# Design review: a minibinder for a DUF2508 domain-containing protein

Target, a DUF2508 domain-containing protein from Bacillota (possibly a single domain of it): MENALSTYIGKLTGRFSGIKNSIKSEDTGRESQEMLECVQKAMTEWCEAEKFFENVSEPELVDYAIFRIEACKKRYMYLLKKAKDMGIKVDL

Starting binder: MSEKAKELTKQLAKLMKNIIPLLTFVFLLKVEEAGNDEELKREILRDMAEVYSFVDRVGNGEPTEEEVKEMIAKFERFANKVEGIIAELN

Co-folded model of the target and the binder:
């Protein structure tokens, strides 16, 4: 079990690096890296908002959970559009 | 599971939680380039939320070996599906 997990983690770490390296920018690396970090955080927050909605039990929080998800989607879609405007491309 | 296996499982879940959103972002950029299939985007975003939620539960809980194997299978199914679509959109 432990050896298989350790091996798989190593394989997946390489896969993660490959995905990150597939992302190209026509501009300076700093601006592109900051944008990708923002996108990563926005996606993570969207996933957390979906998780919150799945686990909410208080009726008063259901509307909040729905609005939270929608806000995360809007922010993500804005960042996606901004990344495209900055010339960020995927080379896969 | 041993304490080492529990630690490795948490590391793996954390890594998957970083990969899932990033791979989905790469997918969305490719779909935008290829003609913007809104139904496909909606499907993949739903798949992302489901696999992320499962991985999060495994990483924050006390999973069995079978639950860890299921997490890996769900993740690989998602990742292979998304990467397969990206490859077709070349």
């Amino acid at each position: 079990m432990e050896n298989a997990l350790s091996t798989y983690i190593g394989k997946l770490t390489g896969r993660f690096s490959g995905i990150k390296n597939s992302i190209k920018s026509e501009d300076t690396g700093r601006e592109s890296q900051e944008m990708l970090e923002c996108v990563q955080k926005a996606m993570t927050e969207w996933c957390e908002a979906e998780k919150f909605f799945e686990n909410v039990s208080e009726p008063e929080l259901v509307d909040y959970a729905i609005f939270r998800i929608e806000a995360c989607k809007k922010r993500y879609m804005y960042l996606l559009k901004k990344a495209k405007d900055m010339g960020i491309k995927v080379d896969l | 599971m041993s304490e080492k296996a529990k630690e490795l499982t948490k590391q793996l879940a954390k890594l998957m939680k970083n990969i899932i959103p990033l791979l989905t972002f790469v997918f969305l950029l490719k779909v935008e380039e290829a003609g913007n299939d809104e139904e496909l985007k909606r499907e993949i975003l739903r798949d992302m939320a489901e696999v992320y939620s499962f991985v999060d539960r495994v990483g924050n809980g006390e999973p069995t070996e079978e639950e860890v194997k299921e997490m890996i299978a769900k993740f690989e199914r998602f990742a292979n599906k998304v990467e397969g679509i990206i490859a077709e959109l070349n």

All structures and binding outcomes here were predicted computationally, and none was measured in an assay.

## 1. N18D

In the starting design, which served as the first reference, binder N18 in helix 1 lay against target F16 and made a backbone hydrogen bond with target Q40. Following N18D, predicted binding to the target was essentially unaltered.

D18 still met F16 but lost the hydrogen bond, while binder L22 picked up target L36. Aspartate is nearly the same shape as asparagine, which may explain why the added charge was tolerated. The swap was not kept.

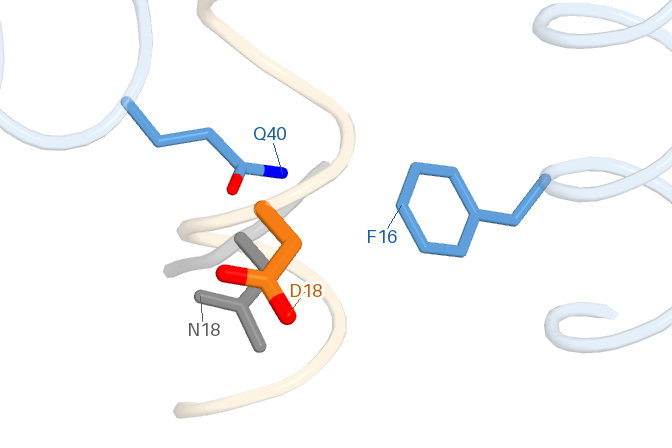
N18D beside target F16 and Q40, with the old side chain in gray, the new one in orange and target residues in blue. Dashes in these pictures mark polar contacts in a single prediction; only those that persist from model to model count as bonds in the text.

## 2. D56E

Binder D56, in helix 2, rested against target K51 and formed a salt bridge with it, while also lying near the like charge of target E48. Taken on its own, D56E appeared to disfavor binding in the model.

E56 held no consistent contact with the target. Elsewhere, binder P21 reached target Q40, and binder N18 lost its backbone hydrogen bond to that residue. Glutamate has the same charge on a longer, more flexible arm, so it probably held the lysine less reliably. The reference kept D56.

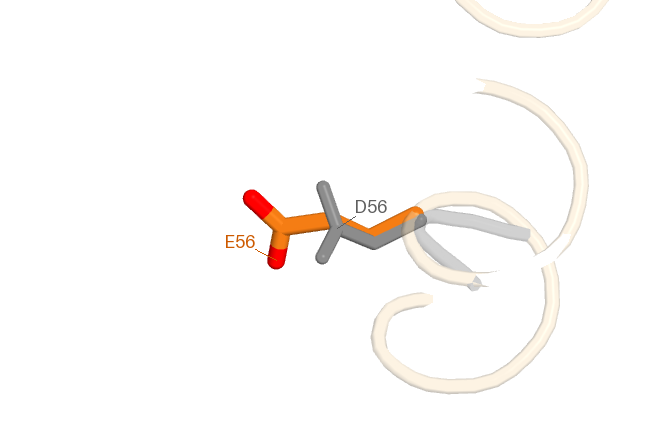
D56E, with the old binder superimposed on the new pose and no target residue near enough to draw.

## 3. S53T

Binder S53, also in helix 2, was hydrogen-bonded to target E54. For binding to the target, S53T was predicted to be neutral.

T53 gave up that bond and leaned against target K51 instead. Either the new contact made up for the loss, or the hydrogen bond had been worth little, as is common where water competes for it. The reference was unchanged.

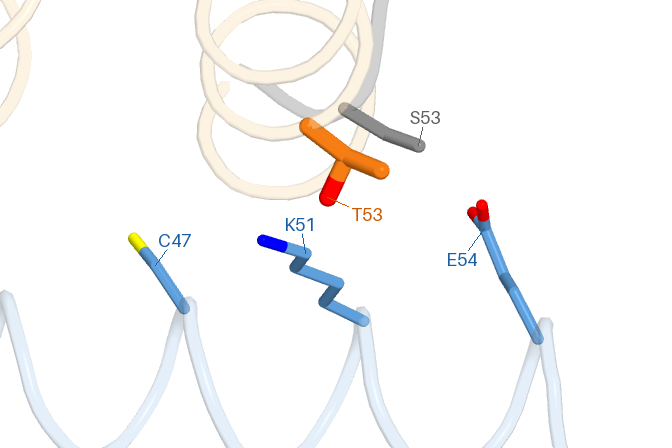
S53T shown with target C47, K51 and E54.

## 4. A49F

Next came A49F, at a helix 2 position where the binder's alanine only grazed target E50. Predicted binding was enhanced by the swap.

F49 settled against target W46 and C47. In helix 1, binder L22 gained target L36 and binder V26 gained target L92. The aromatic ring likely covered nonpolar surface on this target helix that a methyl group could not reach. This variant became the reference.

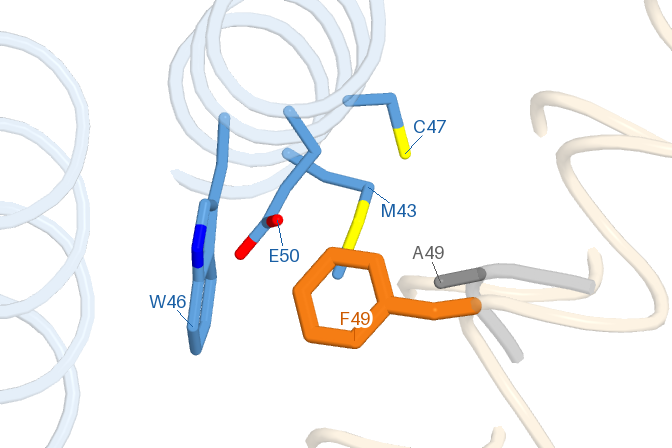
A49F shown with target M43, W46, C47 and E50.

## 5. D56E with F49 in place

In the new reference, binder D56 still paired with target K51 and lay close to target E48. Following D56E, computed binding was reduced.

E56 merely brushed target C47 and K51, and the salt bridge was gone. Target Y76 gained contacts with binder P21 and M48 but lost binder L28, and binder N18 again lost its bond to target Q40. A second loss of the K51 pairing suggested that it mattered and that aspartate secured it more readily. The swap was dropped.

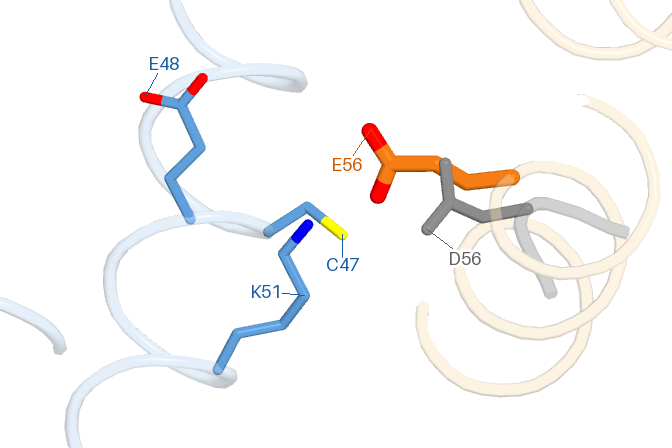
D56E shown with target C47, E48 and K51.

## 6. F25K/V26A

These swaps altered neighbors in helix 1. Binder F25 nestled among target I23, V39, L80 and A83, and binder V26 touched target I23, V90 and L92. Taken together, F25K/V26A appeared to disfavor predicted binding strongly.

The model could not place the variant on the target with confidence, so no new contacts could be read. Lysine would bring a charge into a hydrophobic pocket, and alanine would leave neighboring nonpolar surface uncovered. Either could have been responsible, and neither was kept.

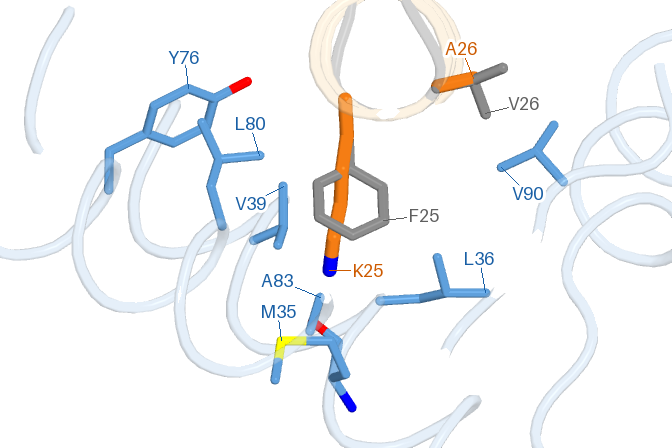
F25K/V26A overlaid on the earlier design's pose, with target M35, L36, V39, Y76, L80, A83 and V90.

## 7. M16I

Binder M16, in helix 1, lay against target L12. For modelled binding, M16I was neutral.

I16 made the same contact. Both side chains are hydrophobic and similar in volume, and the site seemed indifferent to whether the chain was branched. The reference retained M16.

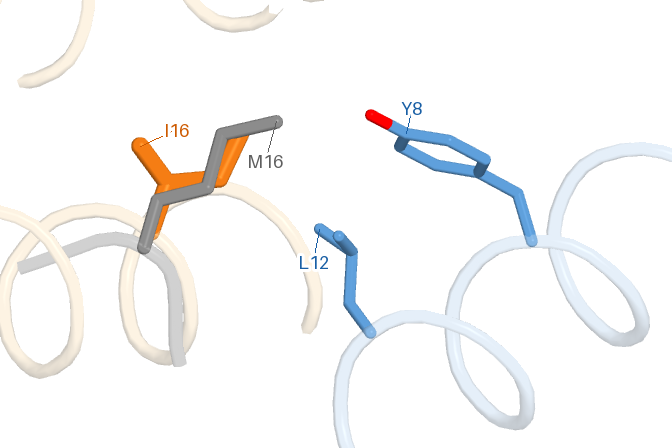
M16I shown with target Y8 and L12.

## 8. L12F/V26T

This variant combined L12F and V26T, both in helix 1. Binder L12 had contacted target Y8 and I9, and binder V26 had contacted target I23, V90 and L92. Predicted binding was sharply diminished by the pair.

F12 spread across target L5, Y8, I9 and L12, but binder E76 lost both its hydrogen bond and its packing with Y8. T26 kept target V90 and L92 while losing I23, and binder L22 lost target K20. The ring may have crowded the area around Y8, and threonine placed a hydroxyl among nonpolar groups. This variant alone could not separate the two effects, and it was set aside.

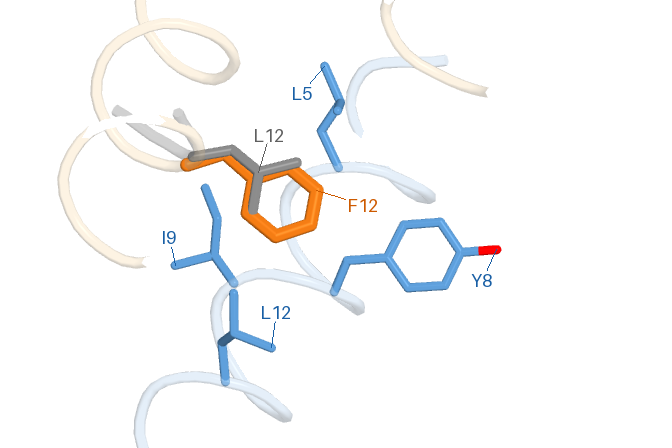
L12F shown with target L5, Y8, I9 and L12.

## 9. L12F

Binder L12, the leucine against target Y8 and I9, was now changed by itself. Following L12F, predicted binding was reduced, though less severely than with the pair.

F12 again touched target L5, Y8, I9 and L12, while binder L22 lost target L36 and binder E32 lost its packing against target K84. The larger ring may have nudged helix 1 out of its fit, so that broader local contact came at a cost farther along. The milder decline also implied that V26T had added to the previous loss, at least alongside F12. The reference kept leucine.

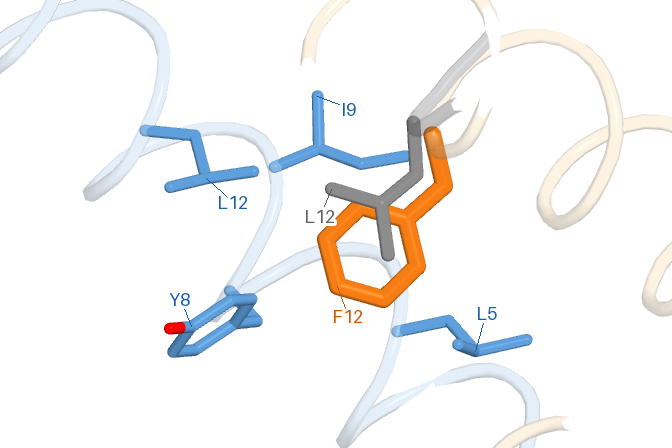
L12F as a single swap, with target L5, Y8, I9 and L12.

## 10. E70R/E83K

Both swaps turned acidic residues in helix 3 into basic ones. Binder E70 had no lasting target contact, whereas binder E83 formed a salt bridge with target R15. Taken together, E70R/E83K appeared to favor binding in the prediction.

R70 also stayed clear of the target, and K83 put a positive charge near R15, which would ordinarily be unfavorable. In helix 1, binder P21 gained target T44, binder F25 gained target M43 and L79, and binder L22 lost target K20. The contacts at the swapped positions did not explain the gain. A change in overall charge or in the seating of helix 1 was possible, but neither swap could be credited individually. Both entered the reference.

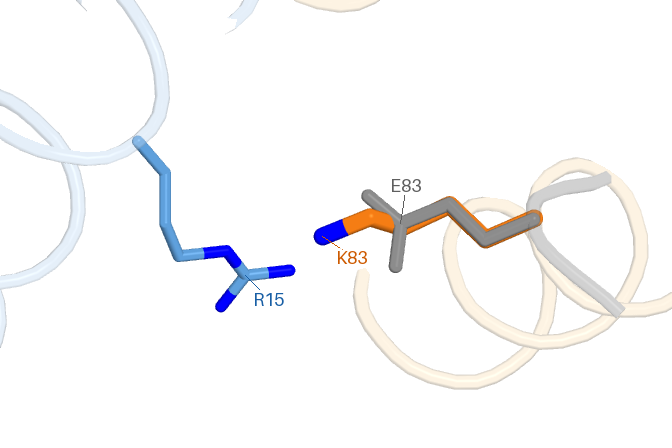
E83K shown with target R15.

## 11. P21N

Binder P21 sat within helix 1, against target M43 and T44. For binding to the target, P21N was predicted to be beneficial.

N21 preserved the M43 contact and formed a hydrogen bond with T44. Binder M16 gained target Y8, binder L22 regained target K20, and binder T24 met M43. Meanwhile, binder F25 lost M43 and target L79, and binder V26 lost target L92.

The amide offered a partner to the threonine hydroxyl, which proline's side chain cannot do. Replacing proline also restored a backbone NH and may have eased strain in the helix. This variant became the reference.

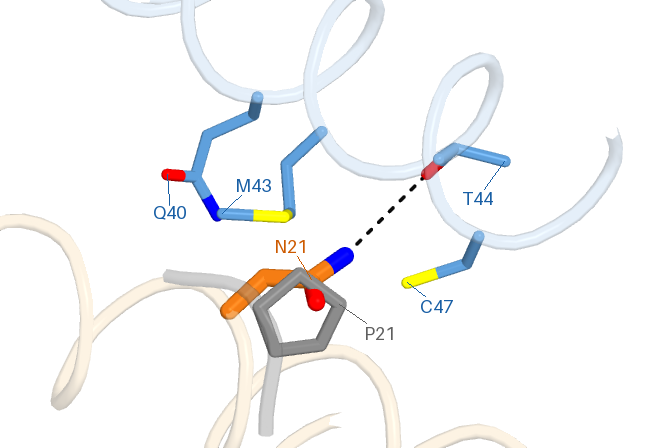
P21N shown with target Q40, M43, T44 and C47.

## 12. K4S/L23I

The next pair was K4S/L23I, both in helix 1, where binder K4 lay against target E2 and binder L23 against target I19. Computed binding was largely unaffected by it.

S4 stayed against E2 and added a hydrogen bond, while the binder's new I23 made only slight contact with target I19. A small gain may have offset a small loss, or both positions may simply have been tolerant. Neither swap was carried forward.

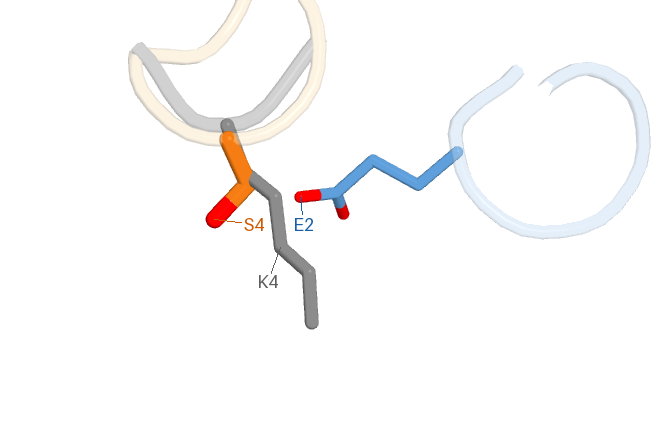
K4S shown with target E2.

## 13. Q11E/D56E

Binder Q11, in helix 1, skimmed target I9, and binder D56 held its salt bridge to target K51 near target E48. Following Q11E/D56E, predicted binding was about the same.

E11 rested more fully against I9. This time E56 maintained the K51 salt bridge and was no longer close to E48. That fit the idea that the pairing mattered more than which acid supplied it, since both earlier D56E variants had lost it and declined. However, Q11E could have compensated, and the reference had changed in the meantime. Neither swap was adopted.

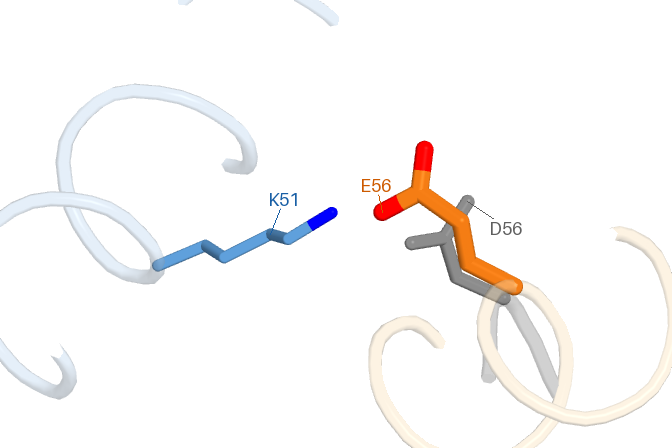
D56E shown with target K51.

## 14. L8Q

Binder L8, early in helix 1, touched target E2, L5 and I9. Taken on its own, L8Q appeared to be binding-neutral in the model.

Q8 kept those contacts and hydrogen-bonded to the backbone of E2, while binder Q11 moved against target I9. Glutamine's methylene groups probably replaced some of the leucine's packing, with its amide finding a partner near the target's N-terminus. The reference stayed as it was.

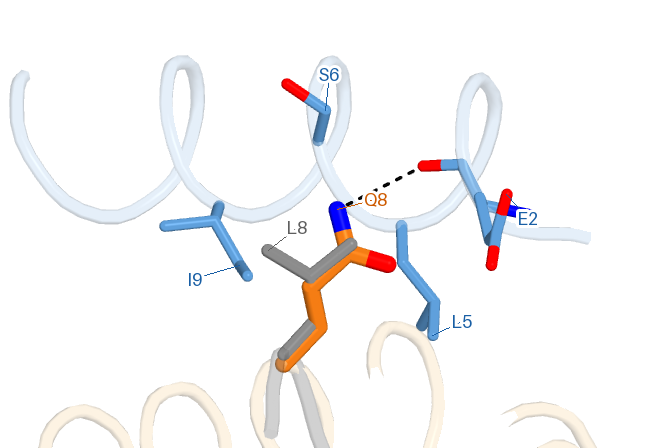
L8Q shown with target E2, L5, S6 and I9.

## 15. M16Q/L22M

In helix 1, binder M16 lay against target Y8 and L12, and binder L22 was surrounded by target F16, I19, K20, I23 and Q40. For predicted binding, M16Q/L22M was highly detrimental.

No reliable bound arrangement emerged. Glutamine made position 16 polar, unlike the isoleucine tolerated earlier, and methionine replaced a branched, well-enclosed leucine with a more flexible chain. Either change, or both, may have undone the fit. The pair was discarded.

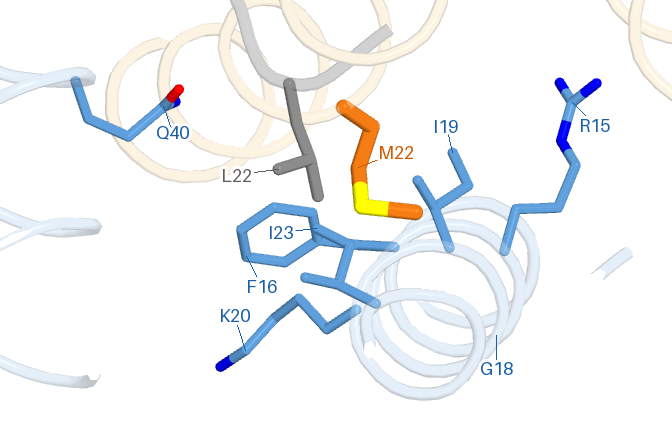
L22M, with the variant overlaid on the earlier design's pose, beside target R15, F16, G18, I19, K20, I23 and Q40.

## 16. V26F/L28S

This variant carried V26F/L28S, both in helix 1. Binder V26 had touched target I23 and V90, and binder L28 had rested on target Y76 and L80. Predicted binding was greatly diminished by these swaps.

The model found no dependable placement for the binder. Phenylalanine may have been too bulky for the valine's site, while serine would have removed hydrophobic cover from Y76 and L80. Their separate effects remained unknown, and neither was kept.

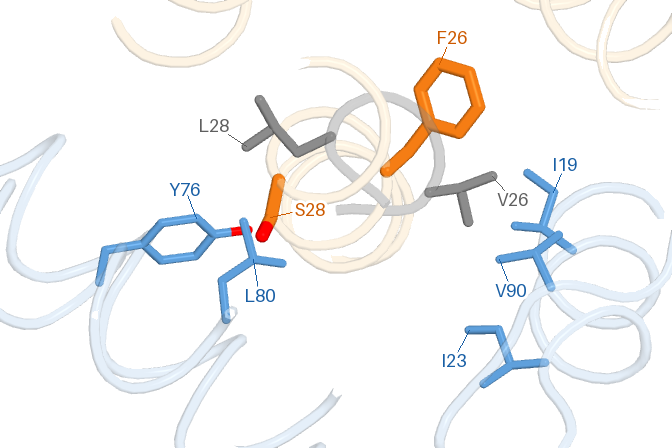
V26F/L28S overlaid on the earlier design's pose, with target I19, I23, Y76, L80 and V90.

## The final design

The best design overall was the reference established in variant 11, carrying P21N/A49F/E70R/E83K. It was predicted to bind far better than the starting design, and its interface was modelled with confidence.

Final binder: MSEKAKELTKQLAKLMKNIINLLTFVFLLKVEEAGNDEELKREILRDMFEVYSFVDRVGNGEPTEEEVKRMIAKFERFANKVKGIIAELN

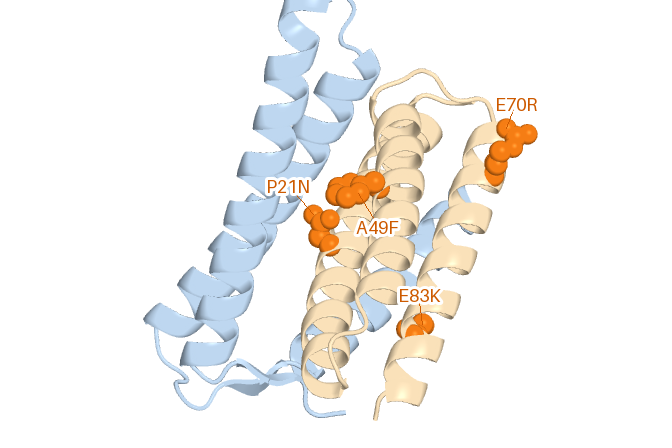
The whole final complex, with the target in pale blue, the binder in pale orange and side chains that differ from the start as orange spheres.

## What the predictions favored

The modelled interface rested mainly on the hydrophobic face of binder helix 1. Binder L12, L15, M16, I19 and L22 covered the target surface running from Y8 to I23. Binder F25 filled the pocket lined by target I23, L36, V39, L80, A83 and I88, with binder V26, L28 and L29 alongside.

The predictions favored nonpolar side chains of about the existing size here: leucine over phenylalanine at 12, and methionine or isoleucine at 16. Every variant that changed L22, F25, V26 or L28 fared much worse, although each contained two swaps, so the individual requirements remained inferences.

Two single swaps improved predicted binding: an aromatic ring at binder position 49, against target W46 and C47, and asparagine in place of proline at 21, hydrogen-bonded to target T44. An acid at binder 56 that reached target K51 was also favored, with aspartate the more dependable choice. R70 and K83 were supported only as a pair, and showed that the salt bridge from binder 83 to target R15 was dispensable in that context.

Binder positions 4, 8, 11, 18, 23 and 53 tolerated the swaps tried, some only in pairs, without predicted gain. The predictions argued against added bulk at 12, losing the K51 pairing, and putting polar, charged or very differently sized side chains into the hydrophobic patch formed by binder F25, V26 and L28.